Our target is a GTPase from Comamonas: MHHPIKRIVLLGPMGIGKTTAIRSLCGSLAIECDVPNLDKQAHAKETTTVGLDFGEIKLDDEDTLQVYGCPGQERYDFVREWALSLAFGAIVMVDIHEPHAMEQTIDLIQQCHAAPNIQAIVVLIARPASAAQQEMFTVRLSAHAECAVPVLSADPRNPSQMLDTLDIIAAMLPDEVQPR

The starting minibinder is: DEEEKLEEKFEALRKRAKEALKEAESSKDAKSENSKRKLQLLKWILLALDNYKDEEVDEQISRLINYLER

Predicted complex (target, then binder):
């Protein structure tokens, strides 16, 4: 509530389509962001520039939605924690055909639940799969996750499908944080 | 008392979701991308109502059903 800027974070493995999804949603992409310098022994800079996919969507009125894509590489865990700390919602993108898709999806959901401001999480099946495969993944995820997280399908290249995903996240939010 | 009231809410939500699911499945537009996503979400809603019985899930699902009914 202190910050009127609303933020969504995209999570998922390298190559799943985070950059493509941001371009579909926002039309453009900024790759760099400054983050606070977390190295206590280096006092020369107050911020450090990191490579994050970034885009903005103009909402009603004067509201904007910022969309961040977090790198899949583990060496930048602090970047993911920083982005999660600022976000009101998360999209966990998955290819359900990957060998560790379920375990990785559950891990990312847990990170979202640990984040202080995230109030809505959606899992997005971002690669083609049959309806039966999608349903089976949904049932298995529900049996293993401790919380209710919707599972949807969308092509990251499709602006209409990605925007509808954001609408679903918005519908999940309490009235006091919803856009007008 | 409060648990009974919560169960009544869940049953009402389940009935609404089942009706919406049947309508979406019988629609001529069932093959459209919007219909596929509506079906996915409705199926997830029914699963969640069976698996998670708390007030937060109730409120999120109510908002989602309202969204889908528009």
């Amino acid at each position: 509530m202190h910050h009127p800027i609303k933020r969504i974070v995209l999570l998922g493995p390298m190559g799943i389509g985070k950059t493509t999804a941001i371009r579909s949603l926002c039309g453009s992409l900024a790759i760099e962001c400054d983050v606070p310098n977390l190295d206590k022994q280096a006092h020369a800079k107050e911020t450090t520039t990191v490579g994050l996919d970034f885009g903005e969507i103009k909402l009603d009125d004067e509201d904007t939605l910022q969309v961040y894509g977090c790198p899949g590489q583990e060496r930048y865990d602090f970047v993911r924690e920083w982005a999660l700390s600022l976000a009101f919602g998360a999209i966990v993108m998955v290819d359900i055909h990957e060998p560790h898709a379920m375990e990785q999806t559950i891990d990312l959901i847990q990170q979202c639940h640990a984040a202080p401001n995230i109030q809505a999480i959606v899992v997005l099946i971002a690669r083609p799969a049959s309806a039966a495969q999608q349903e089976m993944f949904t049932v298995r995820l529900s049996a293993h996750a401790e919380c209710a997280v919707p599972v949807l399908s969308a092509d990251p290249r499709n602006p209409s499908q990605m925007l509808d995903t954001l609408d679903i996240i918005a519908a999940m939010l309490p009235d006091e944080v919803q856009p007008r | 008392d409060e648990e009974e009231k919560l169960e009544e809410k869940f049953e009402a939500l389940r009935k609404r979701a089942k009706e919406a699911l049947k309508e979406a499945e019988s629609s001529k537009d069932a093959k459209s991308e919007n219909s596929k996503r509506k079906l996915q979400l409705l199926k997830w809603i029914l699963l969640a109502l069976d698996n998670y019985k708390d007030e937060e899930v109730d409120e999120q699902i109510s908002r989602l059903i309202n969204y889908l009914e528009r």

Every structure and binding outcome here is a prediction, and none has been checked by experiment.

The first mutant changes the binder's arginine 37 to lysine, glutamine 40 to asparagine and tryptophan 44 to serine, all in helix 2. Arg37 reaches the target's Gln161 and Ile168, Gln40 hydrogen-bonds to its Gln134 and Ser153, and Trp44 lies across its Ala148, Val149 and Pro150. This form is predicted to grip less tightly than the template, our best design so far, which we replace only when a mutant beats it. Lys37 hardly reaches the target, Asn40 loses steady contact, and Ser44 meets target Val151 instead. The smaller side chains probably cover too little surface, though we cannot apportion the blame.

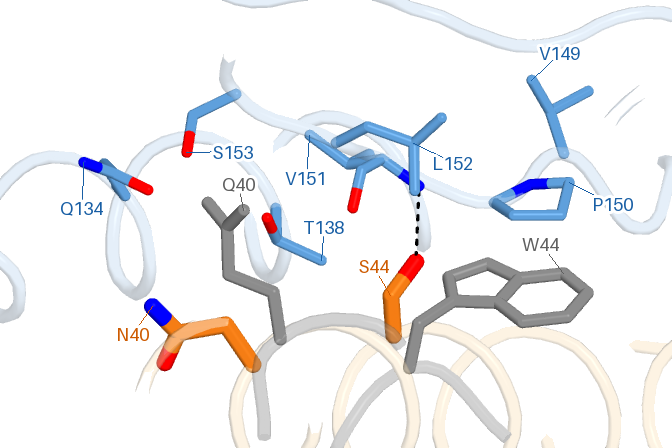
Tryptophan 44 to serine and glutamine 40 to asparagine, with old side chains gray, new ones orange, and target residues, including Gln134, Val151 and Ser153, blue. Here and below, any dashes link polar atoms that lie close in one sampled model; the discussion ignores those that don't recur across predictions.

Now take glutamate 33 to aspartate, in helix 2, where the glutamate hydrogen-bonds to target Gln161. With the template as reference, predicted affinity is maintained. The shorter aspartate only grazes Gln161, suggesting that this bond is dispensable here. The template keeps its glutamate.

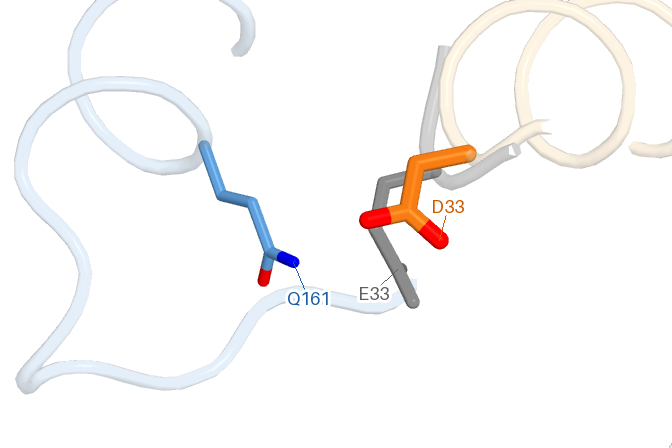
Glutamate 33 to aspartate, beside target Gln161.

Further along helix 2, Leu41 rests against the target's Leu152 and Ile168. Under the substitution of leucine 41 to methionine, computed affinity moves downward. Methionine keeps both partners and adds target Pro150, while binder Arg63 stops packing against target Leu173. Perhaps the flexible, unbranched chain fits this hydrophobic patch less well.

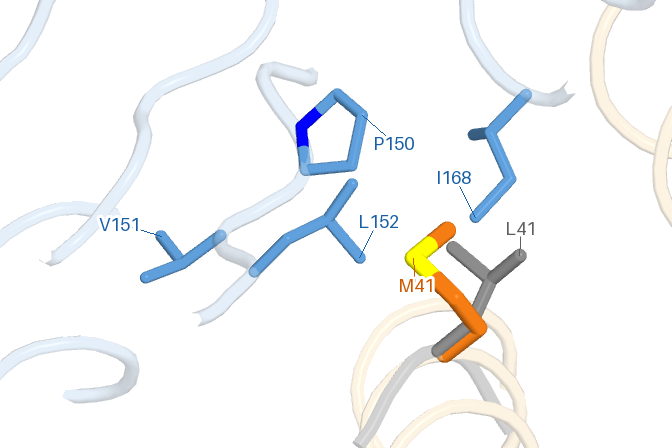
Leucine 41 to methionine, with target Pro150, Leu152 and Ile168.

Next is leucine 47 to isoleucine, at a helix 2 position touching the target's Thr138, Val139 and Ser142. Mutant against template, the prediction reads: better. Ile47 keeps Thr138 and Val139, and binder Trp44, Tyr52 and Arg63 gain packing against target Thr138, Ser142 and Pro174, respectively. Moving the side chain's branch may let its neighbors settle closer. This mutant becomes the template.

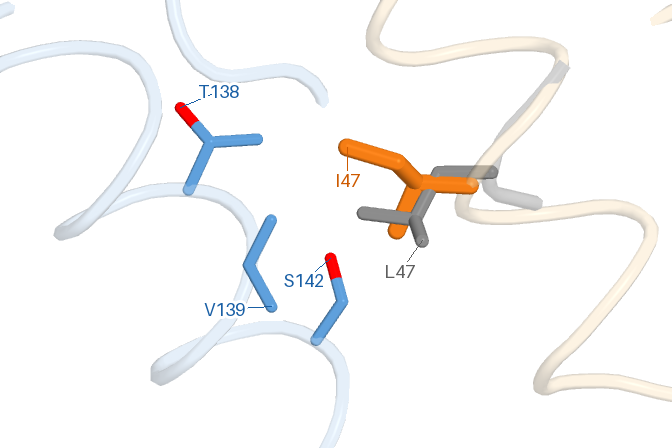
Leucine 47 to isoleucine, with target Thr138, Val139 and Ser142.

In this template, binder Glu33 both hydrogen-bonds to target Gln161 and leans against it. The predicted affinity conferred by glutamate 33 to lysine trails the template's by a wide margin. Lysine finds no steady partner. Since aspartate nearly gave up Gln161 without penalty, the charge reversal is a likelier cause than the lost contact alone.

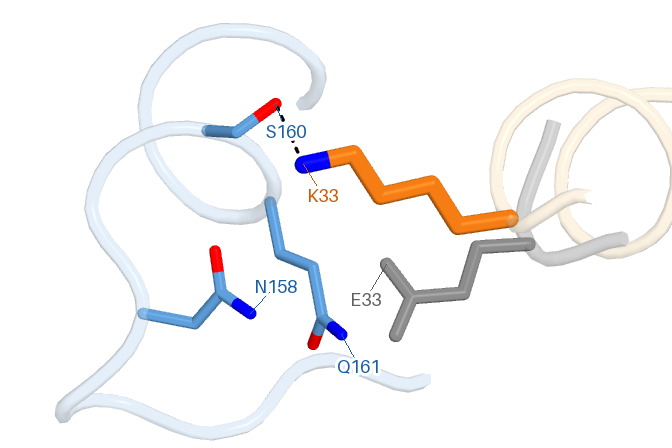
Glutamate 33 to lysine, with target Asn158, Ser160 and Gln161.

Back at the target's Leu152 and Ile168, the residue touching both changes: leucine 41 to valine. The valine form is expected to grip the target less tightly. It reaches only Ile168, and binder Trp44 loses target Thr138. Valine seems too short, and given the methionine result, shape probably matters as well as hydrophobicity.

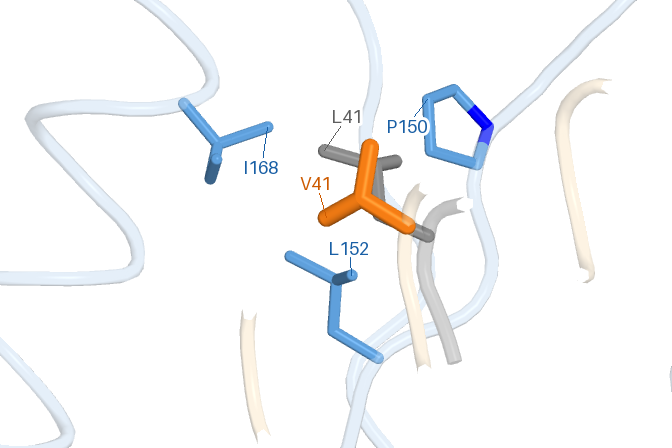
Leucine 41 to valine, with target Pro150, Leu152 and Ile168.

The next mutant combines arginine 37 to lysine, tyrosine 52 to asparagine and arginine 63 to tryptophan. Arg37 lies on target Leu152 and Ile168 and bonds to the backbone at Ser153 and Gln161. Tyr52, in a loop, bonds to the target backbone at Ser142, Ala145 and Cys147, and Arg63, in helix 3, does so at Met172 and Leu173. Relative to the template, modelled affinity decreases sharply. The binder cannot be placed reliably, so we have no new contacts to interpret. Disturbing several anchors at once is a plausible cause.

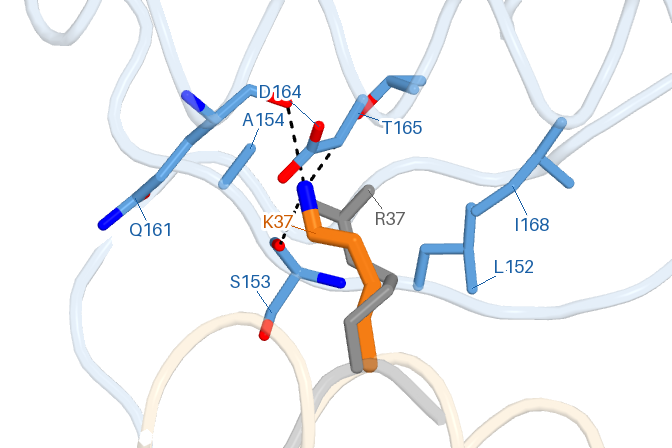
Arginine 37 to lysine, with target residues including Leu152, Ser153, Gln161 and Ile168.

Now consider glutamate 33 to aspartate, asparagine 34 to lysine and glutamine 60 to leucine. Glu33 holds target Gln161, its neighbor Asn34 has no steady partner, and Gln60, in helix 3, brushes target Gln119, Ala148 and Met172. Under these substitutions, predicted affinity moves upward. Asp33 retains Gln161, Lys34 remains unengaged, and Leu60 settles against Met172. Binder Arg37 gains a hydrogen bond to target Thr165, while binder Val57 loosens from Ala148. Leucine against methionine is an attractive hydrophobic explanation, but no mutant isolates it. All three substitutions enter the template.

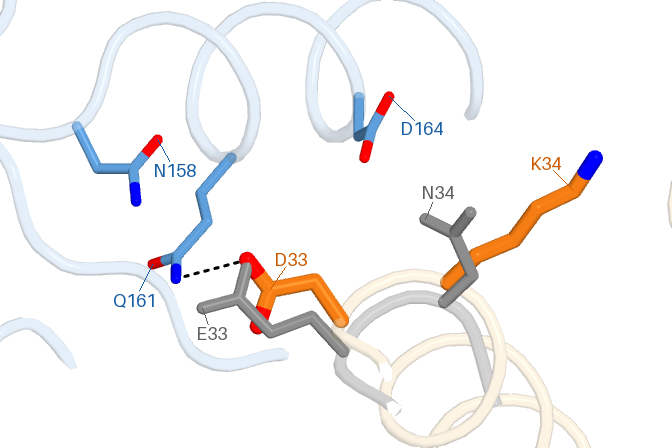
Glutamate 33 to aspartate and asparagine 34 to lysine, with target Asn158, Gln161 and Asp164.

In the loop and helix 3, we have tyrosine 52 to histidine, valine 57 to alanine and isoleucine 61 to phenylalanine. Tyr52 bonds to the backbone of target Ser142, Ala145 and Cys147, Val57 grazes target Ala148, and Ile61 has no steady contact. Against the template, the computed verdict is: about equivalent. His52 keeps the Ser142 bond, Ala57 sits free, and Phe61 reaches Ala148. Elsewhere, binder Asn51 bonds to Ser142, and binder Asp33 releases target Gln161. Gains may offset losses, and the template stays.

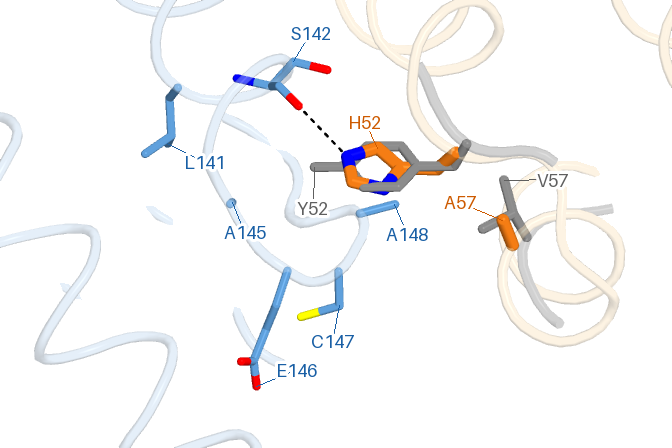
Tyrosine 52 to histidine and valine 57 to alanine, with target Ser142, Ala145, Cys147 and Ala148.

Binder Gln40 hydrogen-bonds to target Gln134 and Ser153 and rests on Leu152. The expected affinity conferred by glutamine 40 to glutamate roughly equals the template's. Glutamate loses Gln134 but keeps Leu152 and Ser153, so reaching that target strand may matter more than having an amide. The substitution is not carried forward.

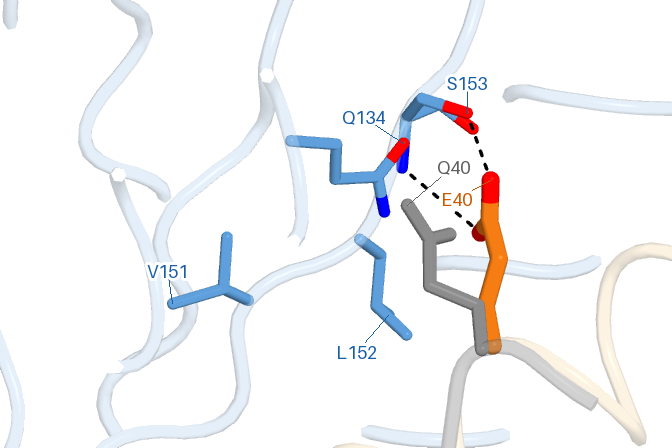
Glutamine 40 to glutamate, with target Gln134, Leu152 and Ser153.

Next door in helix 2, leucine 39 to lysine replaces a residue with no lasting target contact. The lysine form is predicted to grip about as tightly as the template, which stays. Lys39 finds no partner either, which probably explains the tolerance, although binder Asp33 loses its packing against target Gln161.

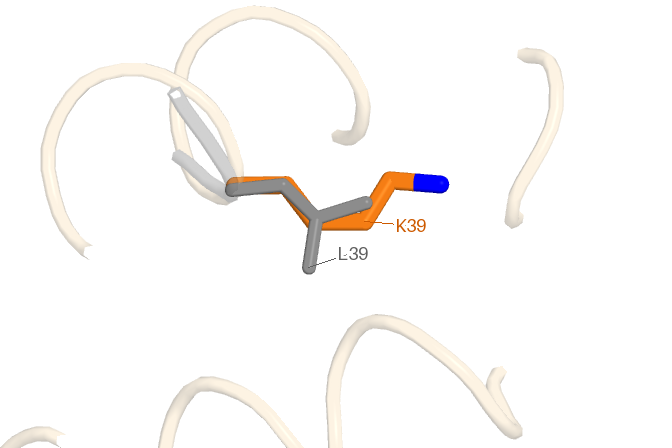
Leucine 39 to lysine, with no target residue close enough to draw.

What about tryptophan 44 to tyrosine? The tryptophan spans target Thr138, Ala148, Val149 and Pro150 and bonds to the Val149 backbone. Compared with the template, computed affinity decreases. Tyrosine preserves that bond but misses Ala148, and binder Leu64 loses target Ala171 and Met172. The broader indole ring may help seat helix 3 as well as its own helix.

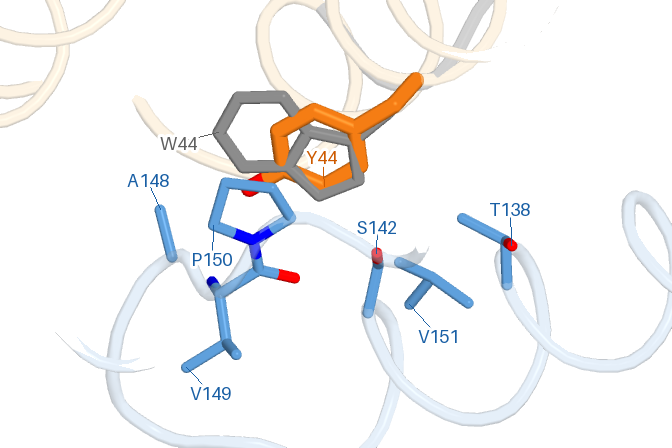
Tryptophan 44 to tyrosine, with target Thr138, Ala148, Val149 and Pro150.

Another mutant brings arginine 37 to tyrosine, lysine 43 to arginine and leucine 60 to arginine. Arg37 lies on target Leu152 and Ile168 and bonds to Ser153 and Thr165. Lys43, in helix 2, has no steady partner, and Leu60 touches target Met172. Under these substitutions, modelled affinity moves far downward. Tyr37 meets target Asp164 and Ile168 without the old hydrogen bonds, Arg43 stays unengaged, and Arg60 keeps Met172 while bonding to the target's Ala148 backbone. Binder Trp44, Asn51 and Arg63 each lose some packing. The missing Arg37 network is a suspect, though the effects cannot be separated.

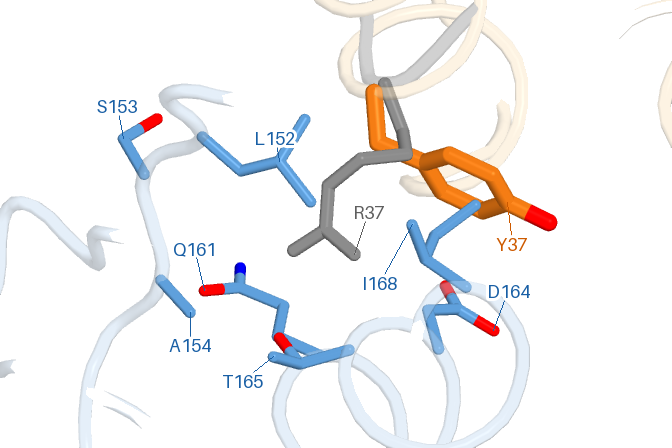
Arginine 37 to tyrosine, with target residues including Ser153, Asp164, Thr165 and Ile168.

Now comes leucine 60 to tyrosine on its own, again replacing the residue against target Met172. Mutant versus template, the prediction is: worse. Tyrosine keeps Met172 and adds packing and a backbone hydrogen bond at target Ala148, but binder Arg63 loses its packing against Met172. The ring may crowd that neighbor, so added contacts need not mean improvement.

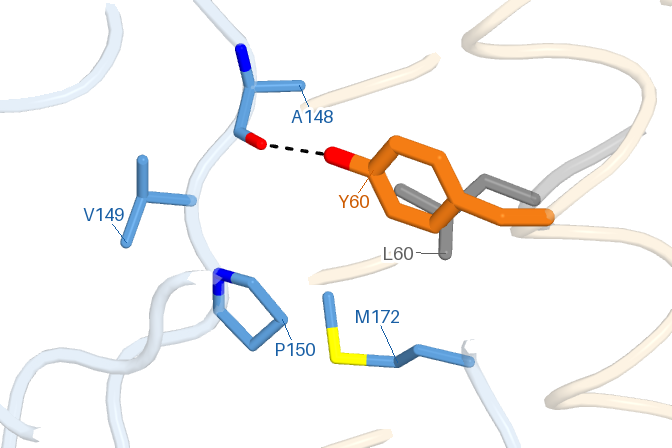
Leucine 60 to tyrosine, with target Ala148 and Met172.

Consider leucine 41 to alanine, isoleucine 47 to valine and leucine 60 to phenylalanine. Leu41 touches the target's Leu152 and Ile168, Ile47 its Thr138 and Val139, and Leu60 its Met172. The predicted affinity of this combination falls far short of the template's. Phe60 retains Met172, but Ala41 scarcely reaches its partners and Val47 loses steady contact. Binder Arg37 also shifts toward target Gln161 and Asp164. Shrinking the hydrophobic side chains of helix 2 probably undermines its seating.

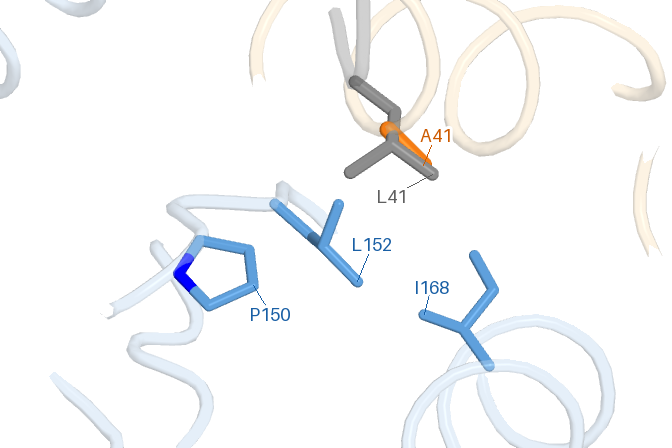
Leucine 41 to alanine, with target Pro150, Leu152 and Ile168.

Then we have arginine 37 to serine, leucine 41 to glycine and tyrosine 52 to arginine. Arg37 and Leu41 share target Leu152 and Ile168, while Tyr52 holds the target backbone around Ala145. This form is expected to grip much less tightly. Ser37 and Gly41 only skim the surface, Arg52 has no stable partner, and binder Trp44 and Ile47 lose target Thr138. Lost packing and hydrogen bonds likely contribute together, and glycine may also destabilize the helix.

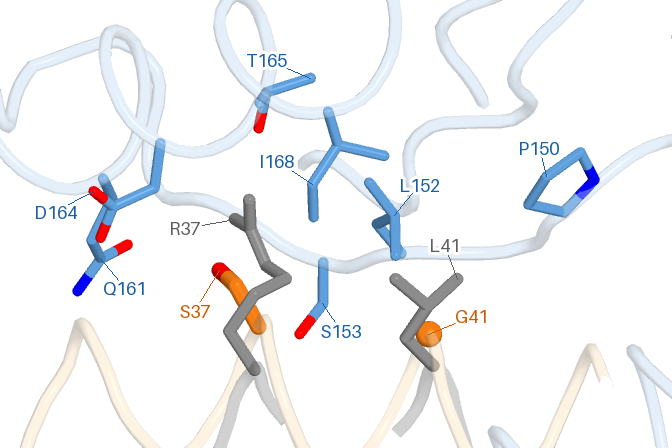
Arginine 37 to serine and leucine 41 to glycine, with target Leu152, Asp164 and Ile168.

Over in helix 3, glutamate 56 to alanine changes a residue without steady target contact. With the template as reference, predicted affinity is maintained. Alanine makes no lasting contact either, so this position seems to contribute little to the interface. The template is unchanged.

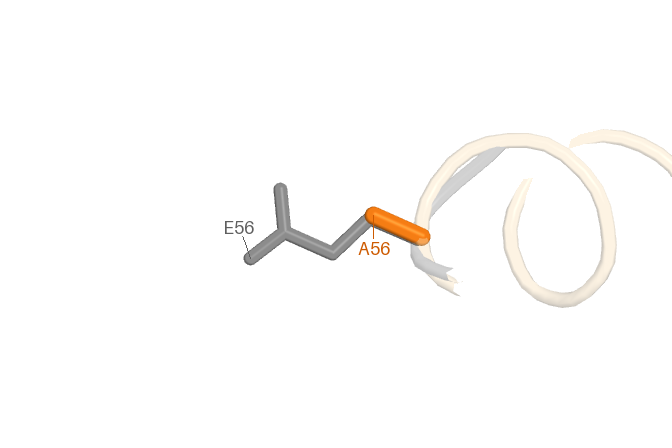
Glutamate 56 to alanine, with no target residue near enough to show.

The best design therefore carries glutamate 33 to aspartate, asparagine 34 to lysine, leucine 47 to isoleucine and glutamine 60 to leucine. It is predicted to bind far better than the starting design, with a confidently modelled interface.

Its sequence is: DEEEKLEEKFEALRKRAKEALKEAESSKDAKSDKSKRKLQLLKWILIALDNYKDEEVDELISRLINYLER

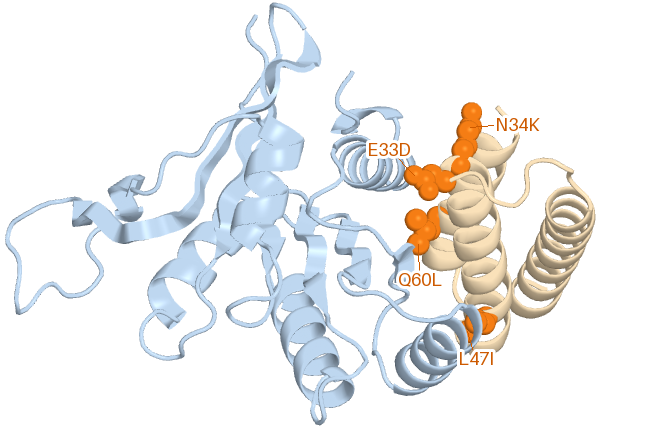
The whole final complex, with the target pale blue, the binder pale orange, and side chains that differ from the start as orange spheres.

So what does this target want? Along binder helix 2, the predictions favor closely fitted hydrophobic side chains: leucine at 41 for target Leu152 and Ile168, tryptophan at 44 for the target loop around Val149, and isoleucine at 47 for target Thr138 and Val139. Beside them, they favor an acidic residue at 33, glutamine or glutamate at 40, and arginine at 37, although that arginine is only ever replaced alongside other residues.

In the binder's loop, Tyr52 supplies hydrogen bonds to the target backbone, with histidine tolerated in one combination. In helix 3, Leu60, Arg63 and Leu64 gather around target Met172, and Tyr67 covers target Ile168 and Ala171. Binder positions 39 and 56 appear to leave room for change. The predictions argue against lysine at 33, methionine or smaller side chains at 41, a smaller ring at 44, tyrosine at 60, and stripping several anchors at once.